# Substitutions in a nanobody directed at a DUF3489 domain-containing protein

Target, a DUF3489 domain-containing protein from Alphaproteobacteria: MAKTSKAKTKTAQKRKAPAKAKTPGTRANSKQAQLIEMLKRPEGATIDEIVKKFDWQAHTVRGALAGALKKKLGLNVQSEKVEGRGRVYRIKA

Starting binder, a 113-residue nanobody (VHH): EVQLVESGGGVVQPGGSLRLSCVASRITVSSRDMAWYRQTPGNQRDWLATIYSSGTIAYADSVKGRFTVSRDNAKNTVYLQMNSLRPEDTALYYCRDYDTDYWGQGTLVTVSS

The two are predicted to dock like this:
């Protein structure tokens, strides 16, 4: 039996905090869910506002809008140019 | 639990100005997306303006140029400065914290000649 050459378990002090099993929302309140709620607001959001809100890069934001939300989830993601604010994205019913 | 208390409403003539305040408790307004809405009888609440936690501000077209949102973090307060008021601005004005479902109680603005 090959021993797992396990490294070390360093008893490392286990002080790794246990992930508190009841930390709710660690996956249910994803950034994707937060983005969906942001886009349902009457004001919608621009790419830059989403970048600042989630600290994402712009290409990640565009991938979420076109890929995850629109294509994978089928959400009605629309956009329009708004003078002085830029292209504003919203989720419509 | 979050509480939002609006104040500053009153009766004003067309062309006049008012400043509304929204004092928050149990949250820090600078870390939230905060918004102003208004409602007339028989209608849904209409969005007017949002100040994002980042400090970016968005306005509805109907009030752009006449209304200004600001906040005072030391007083944990969001303001709505309303200028060039018109009779159609008569409404109950609410502030909202987007992270919760709570609304403030509203403050009444009446613009009448």
């Amino acid at each position: 039996m090959a021993k797992t050459s396990k490294a070390k378990t360093k008893t490392a002090q286990k002080r790794k905090a246990p992930a508190k099993a009841k930390t709710p929302g660690t996956r249910a309140n994803s950034k994707q869910a937060q983005l969906i709620e942001m886009l349902k607001r009457p004001e919608g959001a621009t790419i830059d506002e989403i970048v600042k809100k989630f600290d994402w890069q712009a290409h990640t934001v565009r991938g979420a809008l076109a890929g995850a939300l629109k294509k994978k989830l089928g959400l009605n993601v629309q956009s329009e140019k708004v003078e002085g604010r830029g292209r504003v994205y919203r989720i419509k019913a | 639990e979050v509480q939002l208390v609006e104040s500053g409403g009153g009766v004003v003539q067309p062309g006049g100005s008012l400043r509304l305040s929204c004092v928050a408790s149990r949250i820090t307004v600078s870390s939230r997306d905060m918004a102003w809405y208004r409602q007339t009888p028989g209608n849904q609440r209409d969005w007017l303006a949002t100040i994002y936690s980042s400090g970016t501000i968005a306005y509805a077209d109907s009030v752009k140029g006449r209304f200004t949102v600001s906040r005072d973090n030391a007083k944990n307060t969001v303001y709505l400065q309303m200028n060039s008021l018109r009779p159609e601005d008569t409404a109950l004005y609410y502030c909202r914290d987007y992270d919760t479902d709570y609304w403030g109680q509203g403050t009444l603005v009446t613009v009448s000649s």

The site comprises the target's R41–G44 loop, its helical residues M38, E49, K52 and K53, and R85 on a strand. The starting binder meets it with D33 from CDR1, T50, Y52, S54 and A58 from CDR2, Y98 from CDR3, and framework residues Y37 and W47. Numbering is sequential along each chain and follows no antibody scheme.

Nothing here is measured: all structures and effects on binding are computed. Each variant is built on and compared with the reference, the best design up to that point.

## Y98G

Y98G makes predicted binding weaker. In CDR3, the tyrosine lies against target R41 and E43 and hydrogen-bonds to E43, whereas glycine offers only a backbone hydrogen bond to R41. The binder shifts, its Y37 bonding to target E43 and its D99 pairing with target R41, but its R96 nears the like-charged R41 and its W47 leaves target P42. The new bonds apparently do not make up for the ring.

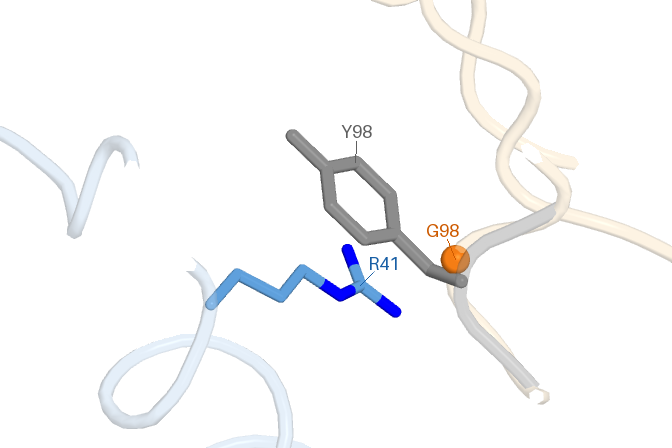
Y98G near target R41, with the old binder laid onto the new pose, the old side chain in gray, the new residue in orange and the target in blue. The close-ups each come from a single predicted structure, whose polar contacts are dashed; some don't hold up in repeat predictions, and the text doesn't count them.

## Y52F

For Y52F, the computed verdict on binding is favorable. This CDR2 ring stays against target M38 and E49 and adds contact with E43. Removing the hydroxyl costs hydrogen bonds to target R85 and the G44 backbone, and binder D33 loses its salt bridge to target K53. The gain suggests that the fit of the ring matters more here than its polar bonds. Y52F is carried forward.

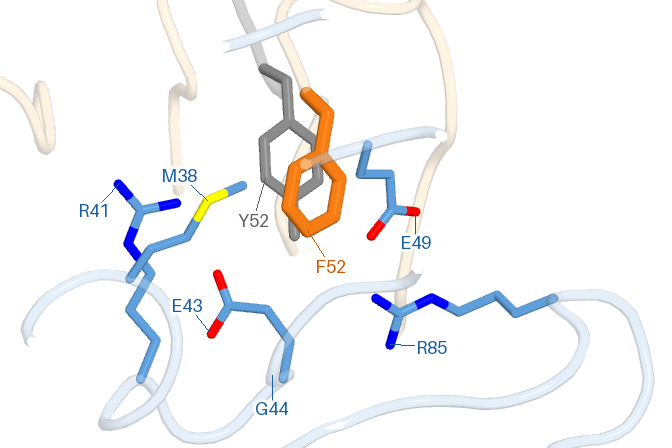
Y52F among target M38, R41, E43, G44, E49 and R85.

## D33L

With D33L, modelled binding suffers severely. The CDR1 aspartate rests against target R41 and forms a salt bridge with it; with leucine, the binder cannot be placed reliably. Leucine is similarly branched but uncharged, which points to the lost charge pairing as the cause.

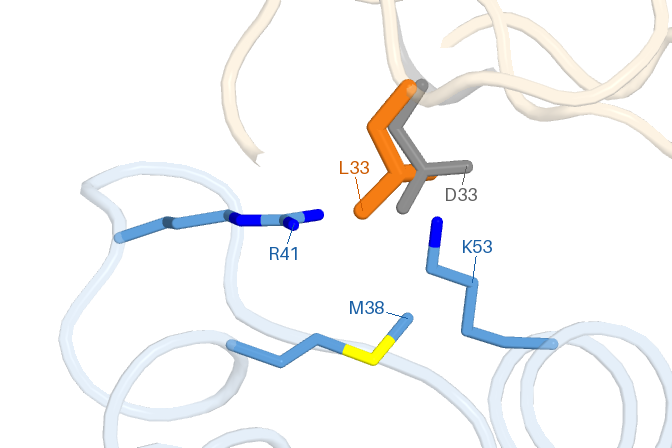
D33L laid onto the earlier pose, beside target M38, R41 and K53.

## T56S and A58Y

The T56S/A58Y variant shows a large loss in predicted affinity. In CDR2, serine gives up the threonine's contact with target E49, while tyrosine keeps the alanine's contact with target R85 and also touches and hydrogen-bonds to E49. The pose moves, and binder S54 parts from target K52. The bulkier ring may displace the loop, but neither substitution is tested alone.

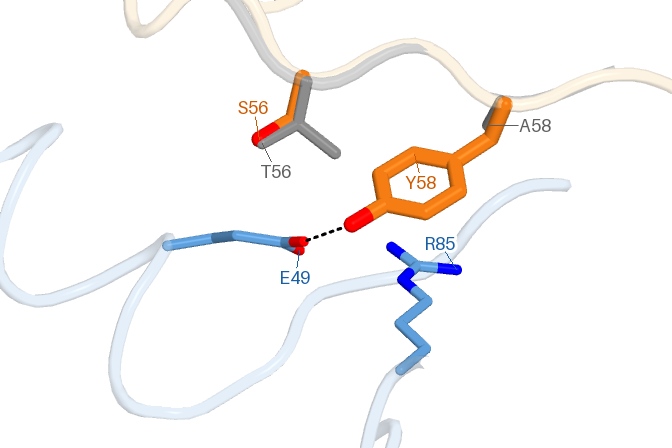
T56S and A58Y near target E49 and R85, with the old binder laid onto the new pose.

## D33W

Once D33W is introduced, the nanobody is expected to be a much weaker binder. Aspartate pairs with target R41, whereas the tryptophan variant yields no dependable arrangement of the complex. A large neutral ring cannot replace the salt bridge and may also crowd the site.

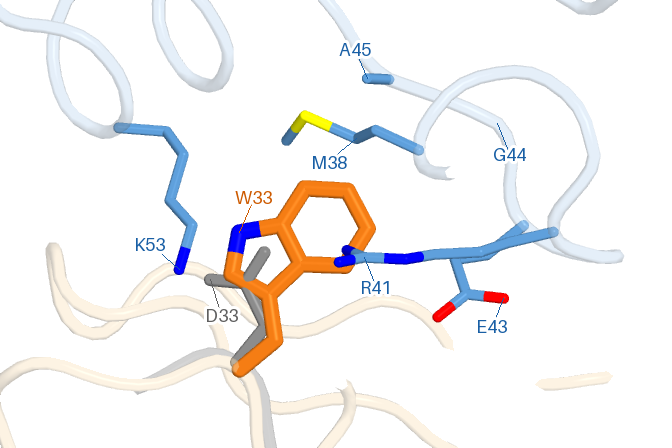
D33W laid onto the earlier pose, among target M38, R41, E43, G44, A45 and K53.

## R32N and S54G

The R32N/S54G variant is predicted to bind more tightly than the reference. In CDR1, R32 has no lasting target contact, and N32 just grazes target K53. In CDR2, S54 sits against target K52, which G54 only brushes. The binder resettles so that its D33 lies against target K53 and regains that salt bridge. Less positive charge and less bulk near these lysines could both help, although their contributions cannot be separated. Both substitutions are carried forward.

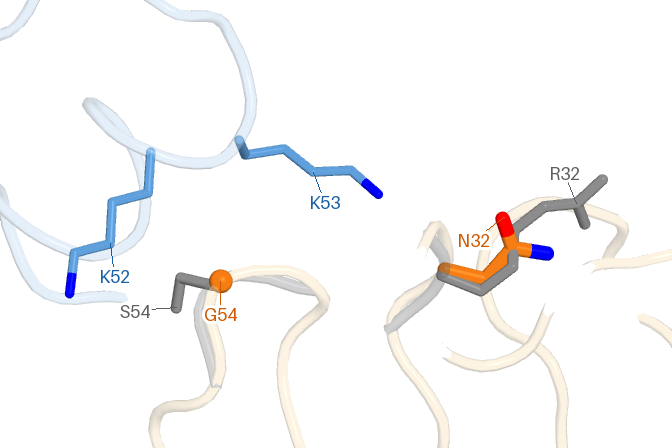
R32N and S54G near target K52 and K53, with the old binder laid onto the new pose.

## D33S

D33S makes computed binding far weaker. The aspartate now bridges target R41 and K53, and with serine no credible pose emerges. Because a small polar residue fares as badly as leucine and tryptophan, the missing negative charge is a likelier explanation than size.

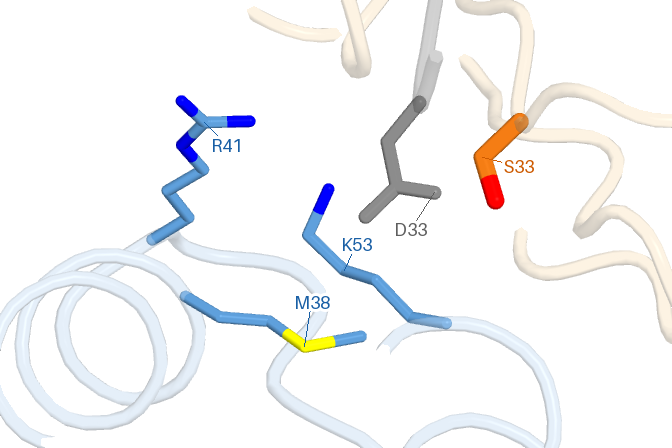
D33S beside target M38, R41 and K53.

## T56P

For T56P, the predicted verdict is neutral. The threonine touches and hydrogen-bonds to target E49; proline loses the bond, keeps the contact and reaches target K52. As the pose adjusts, binder Y37 meets target P42 and binder K64 bonds to the backbone of target E83. Gains and losses seem to cancel, and the reference keeps T56.

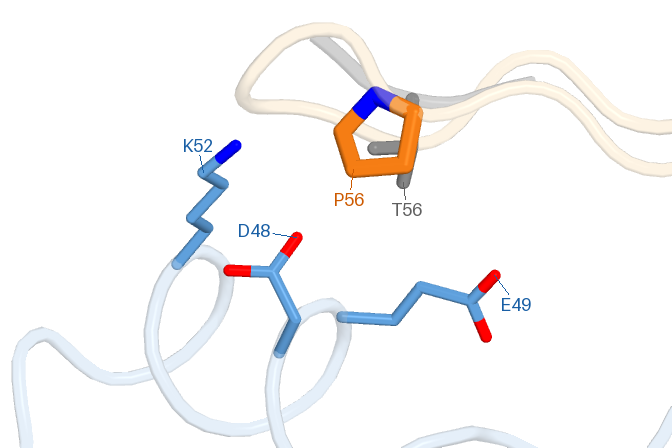
T56P beside target D48, E49 and K52.

## T56I

With T56I, modelled binding suffers. In a shifted pose, isoleucine lies against target D48, E49 and K52 but lacks the threonine's hydrogen bond to E49. Covering charged groups without offering them a polar partner probably costs more than the wider contact returns.

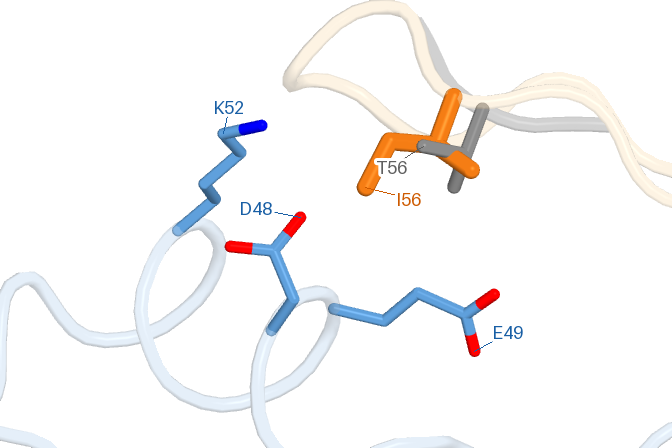
T56I beside target D48, E49 and K52.

## D33L in the R32N/Y52F/S54G background

D33L, made on the current reference, again gives a large loss in predicted affinity. The aspartate it removes pairs with both target R41 and K53, and the variant has no well-defined pose. The changes at binder positions 32 and 54 evidently do not relieve the need for an acid here.

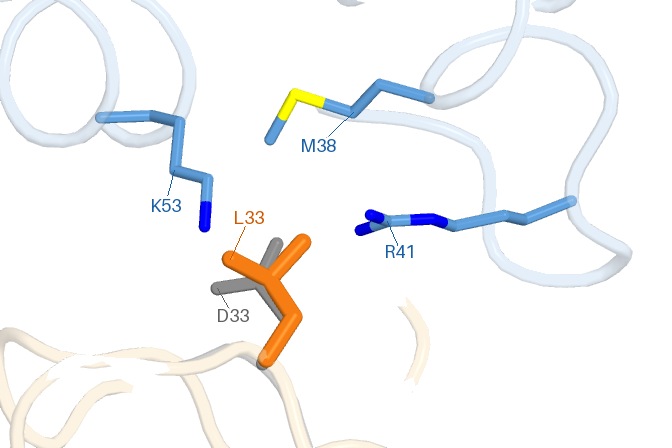
D33L laid onto the earlier pose, with target M38, R41 and K53.

## R96T

Once R96T is introduced, the nanobody is computed to be a far weaker binder. This CDR3 arginine makes no persistent contact with the target, yet with threonine the placement of the binder becomes uncertain. The contacts do not explain the result; a role in shaping CDR3 is one possibility.

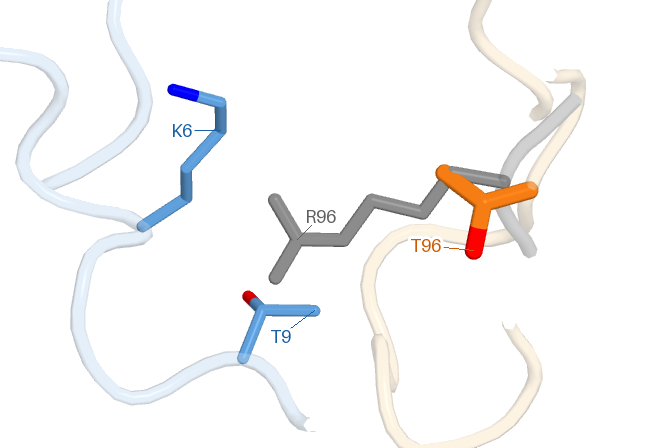
R96T laid onto the earlier pose, with target K6 and T9.

## Y98W and Y102L

The Y98W/Y102L variant is predicted to bind much less tightly than the reference. Tryptophan keeps none of the contacts that Y98 makes with target R41 and E43, and position 102, also in CDR3, has no stable contact before or after. The binder moves, so that its D33 no longer rests against target R41 and K53 and its T56 loses the bond to target E49. A poor fit of the larger ring is plausible, but Y102L may contribute.

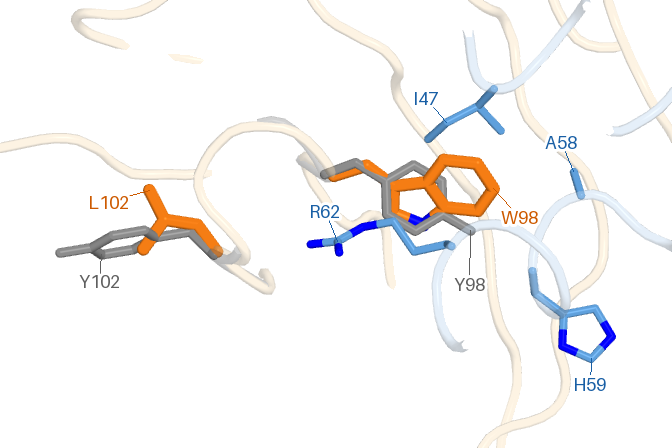
Y98W and Y102L with target I47, A58, H59 and R62, the old binder laid onto the new pose.

## T56N

T56N makes predicted binding stronger. Asparagine stays against target E49 and exchanges the threonine's hydrogen bond to it for bonds to target D48 and K52. The accompanying shift brings binder Y37 onto target P42. An amide both donates and accepts hydrogen bonds, which may suit this acid and lysine better than the nonpolar surfaces of proline or isoleucine. T56N is carried forward.

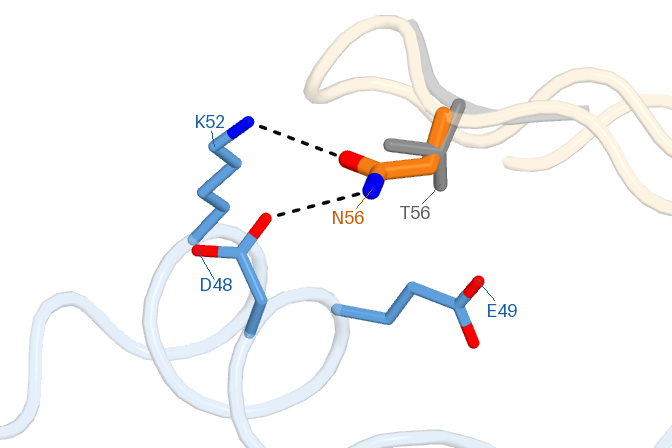
T56N beside target D48, E49 and K52.

## S53K

For S53K, the computed verdict is strongly unfavorable. The CDR2 serine only skims target K53, and lysine places a second positive charge next to it. In the altered pose, binder W47 reaches target R85 and binder F52 reaches target K52 and K53. However, binder D33 no longer lies against target K53, W47 leaves target P42, and binder T50 loses its bond to target E43. Charge repulsion is the likely driver.

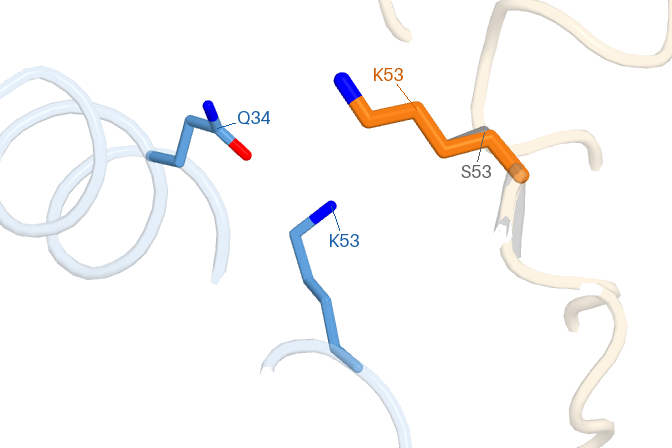
S53K near target Q34 and K53, with the old binder laid onto the new pose.

## Y102F

With Y102F, modelled binding is essentially unaffected. The tyrosine makes glancing contact with target loop residues K14, R15 and K16, and phenylalanine makes none that persists. The hydroxyl and these marginal contacts appear to contribute little. The reference keeps Y102.

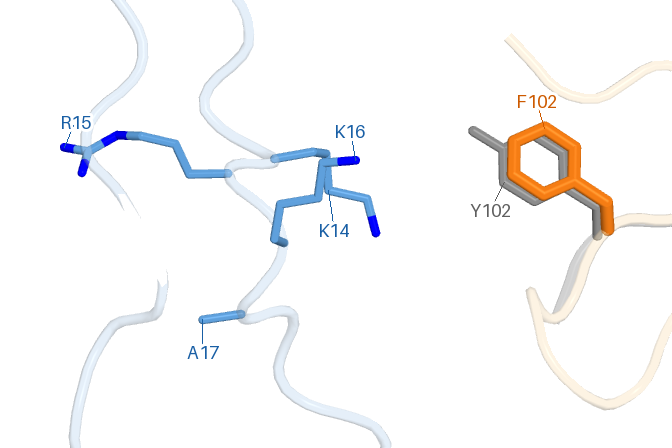
Y102F with target K14, R15, K16 and A17.

## Y98D

The Y98D variant shows a large loss in expected affinity. Tyrosine lies across target R41 and E43 and bonds to the latter; with aspartate, no reliable complex is obtained. Like glycine, aspartate lacks the ring, and repulsion from E43 may explain why its penalty is heavier.

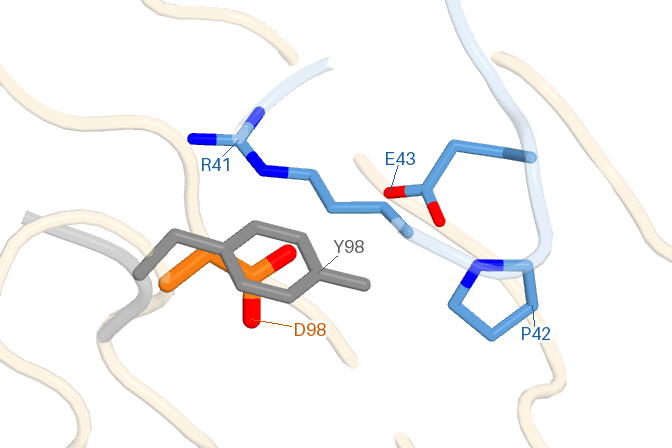
Y98D laid onto the earlier pose, beside target R41, P42 and E43.

## T50N and Y102Q

Once T50N and Y102Q are introduced, the nanobody is predicted to be a much weaker binder. In the reference, CDR2 residue T50 touches and hydrogen-bonds to target E43, while Y102 only brushes target K14–K16. The variant cannot be positioned with confidence. Disturbing the E43 contact is the more obvious suspect, but the substitutions are not isolated, and tolerance of phenylalanine at 102 need not extend to glutamine.

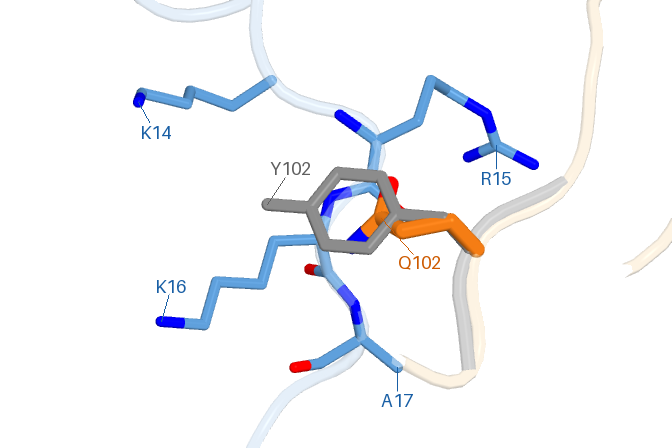
Y102Q laid onto the earlier pose, with target K14, R15, K16 and A17.

## The R32N/Y52F/S54G/T56N design

The best design combines R32N, Y52F, S54G and T56N. It is predicted to bind far better than the starting nanobody, and its interface is modelled with confidence.

Final sequence: EVQLVESGGGVVQPGGSLRLSCVASRITVSSNDMAWYRQTPGNQRDWLATIFSGGNIAYADSVKGRFTVSRDNAKNTVYLQMNSLRPEDTALYYCRDYDTDYWGQGTLVTVSS

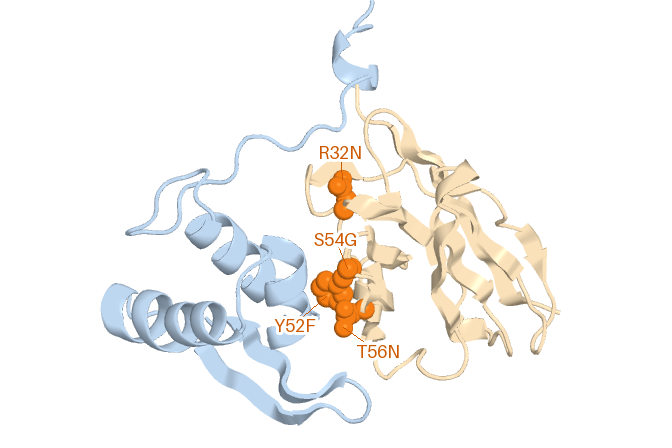
The whole final complex, with the target in pale blue, the binder in pale orange and the side chains that differ from the start as orange spheres.

The predictions favor a binder with aspartate at position 33 to pair with target R41 and K53, and tyrosine at 98 to cover target R41 and bond to E43. Binder T50, W47 and Y37 complete the hold on that target loop, although none is varied alone. Binder E1 and D99, both untested, add salt bridges to target K14 and K53, respectively.

Against the helical part of the site, the predictions favor phenylalanine at 52, on target M38 and E49, and asparagine at 56, bonding to target D48 and K52. They also favor the binder's neutral N32 and small G54 as a pair, and retaining its R96 despite the lack of a stable target contact. They argue against an uncharged residue at binder position 33, lysine at 53, isoleucine at 56, and glycine or aspartate at 98, as well as the combinations T56S/A58Y, Y98W/Y102L and T50N/Y102Q.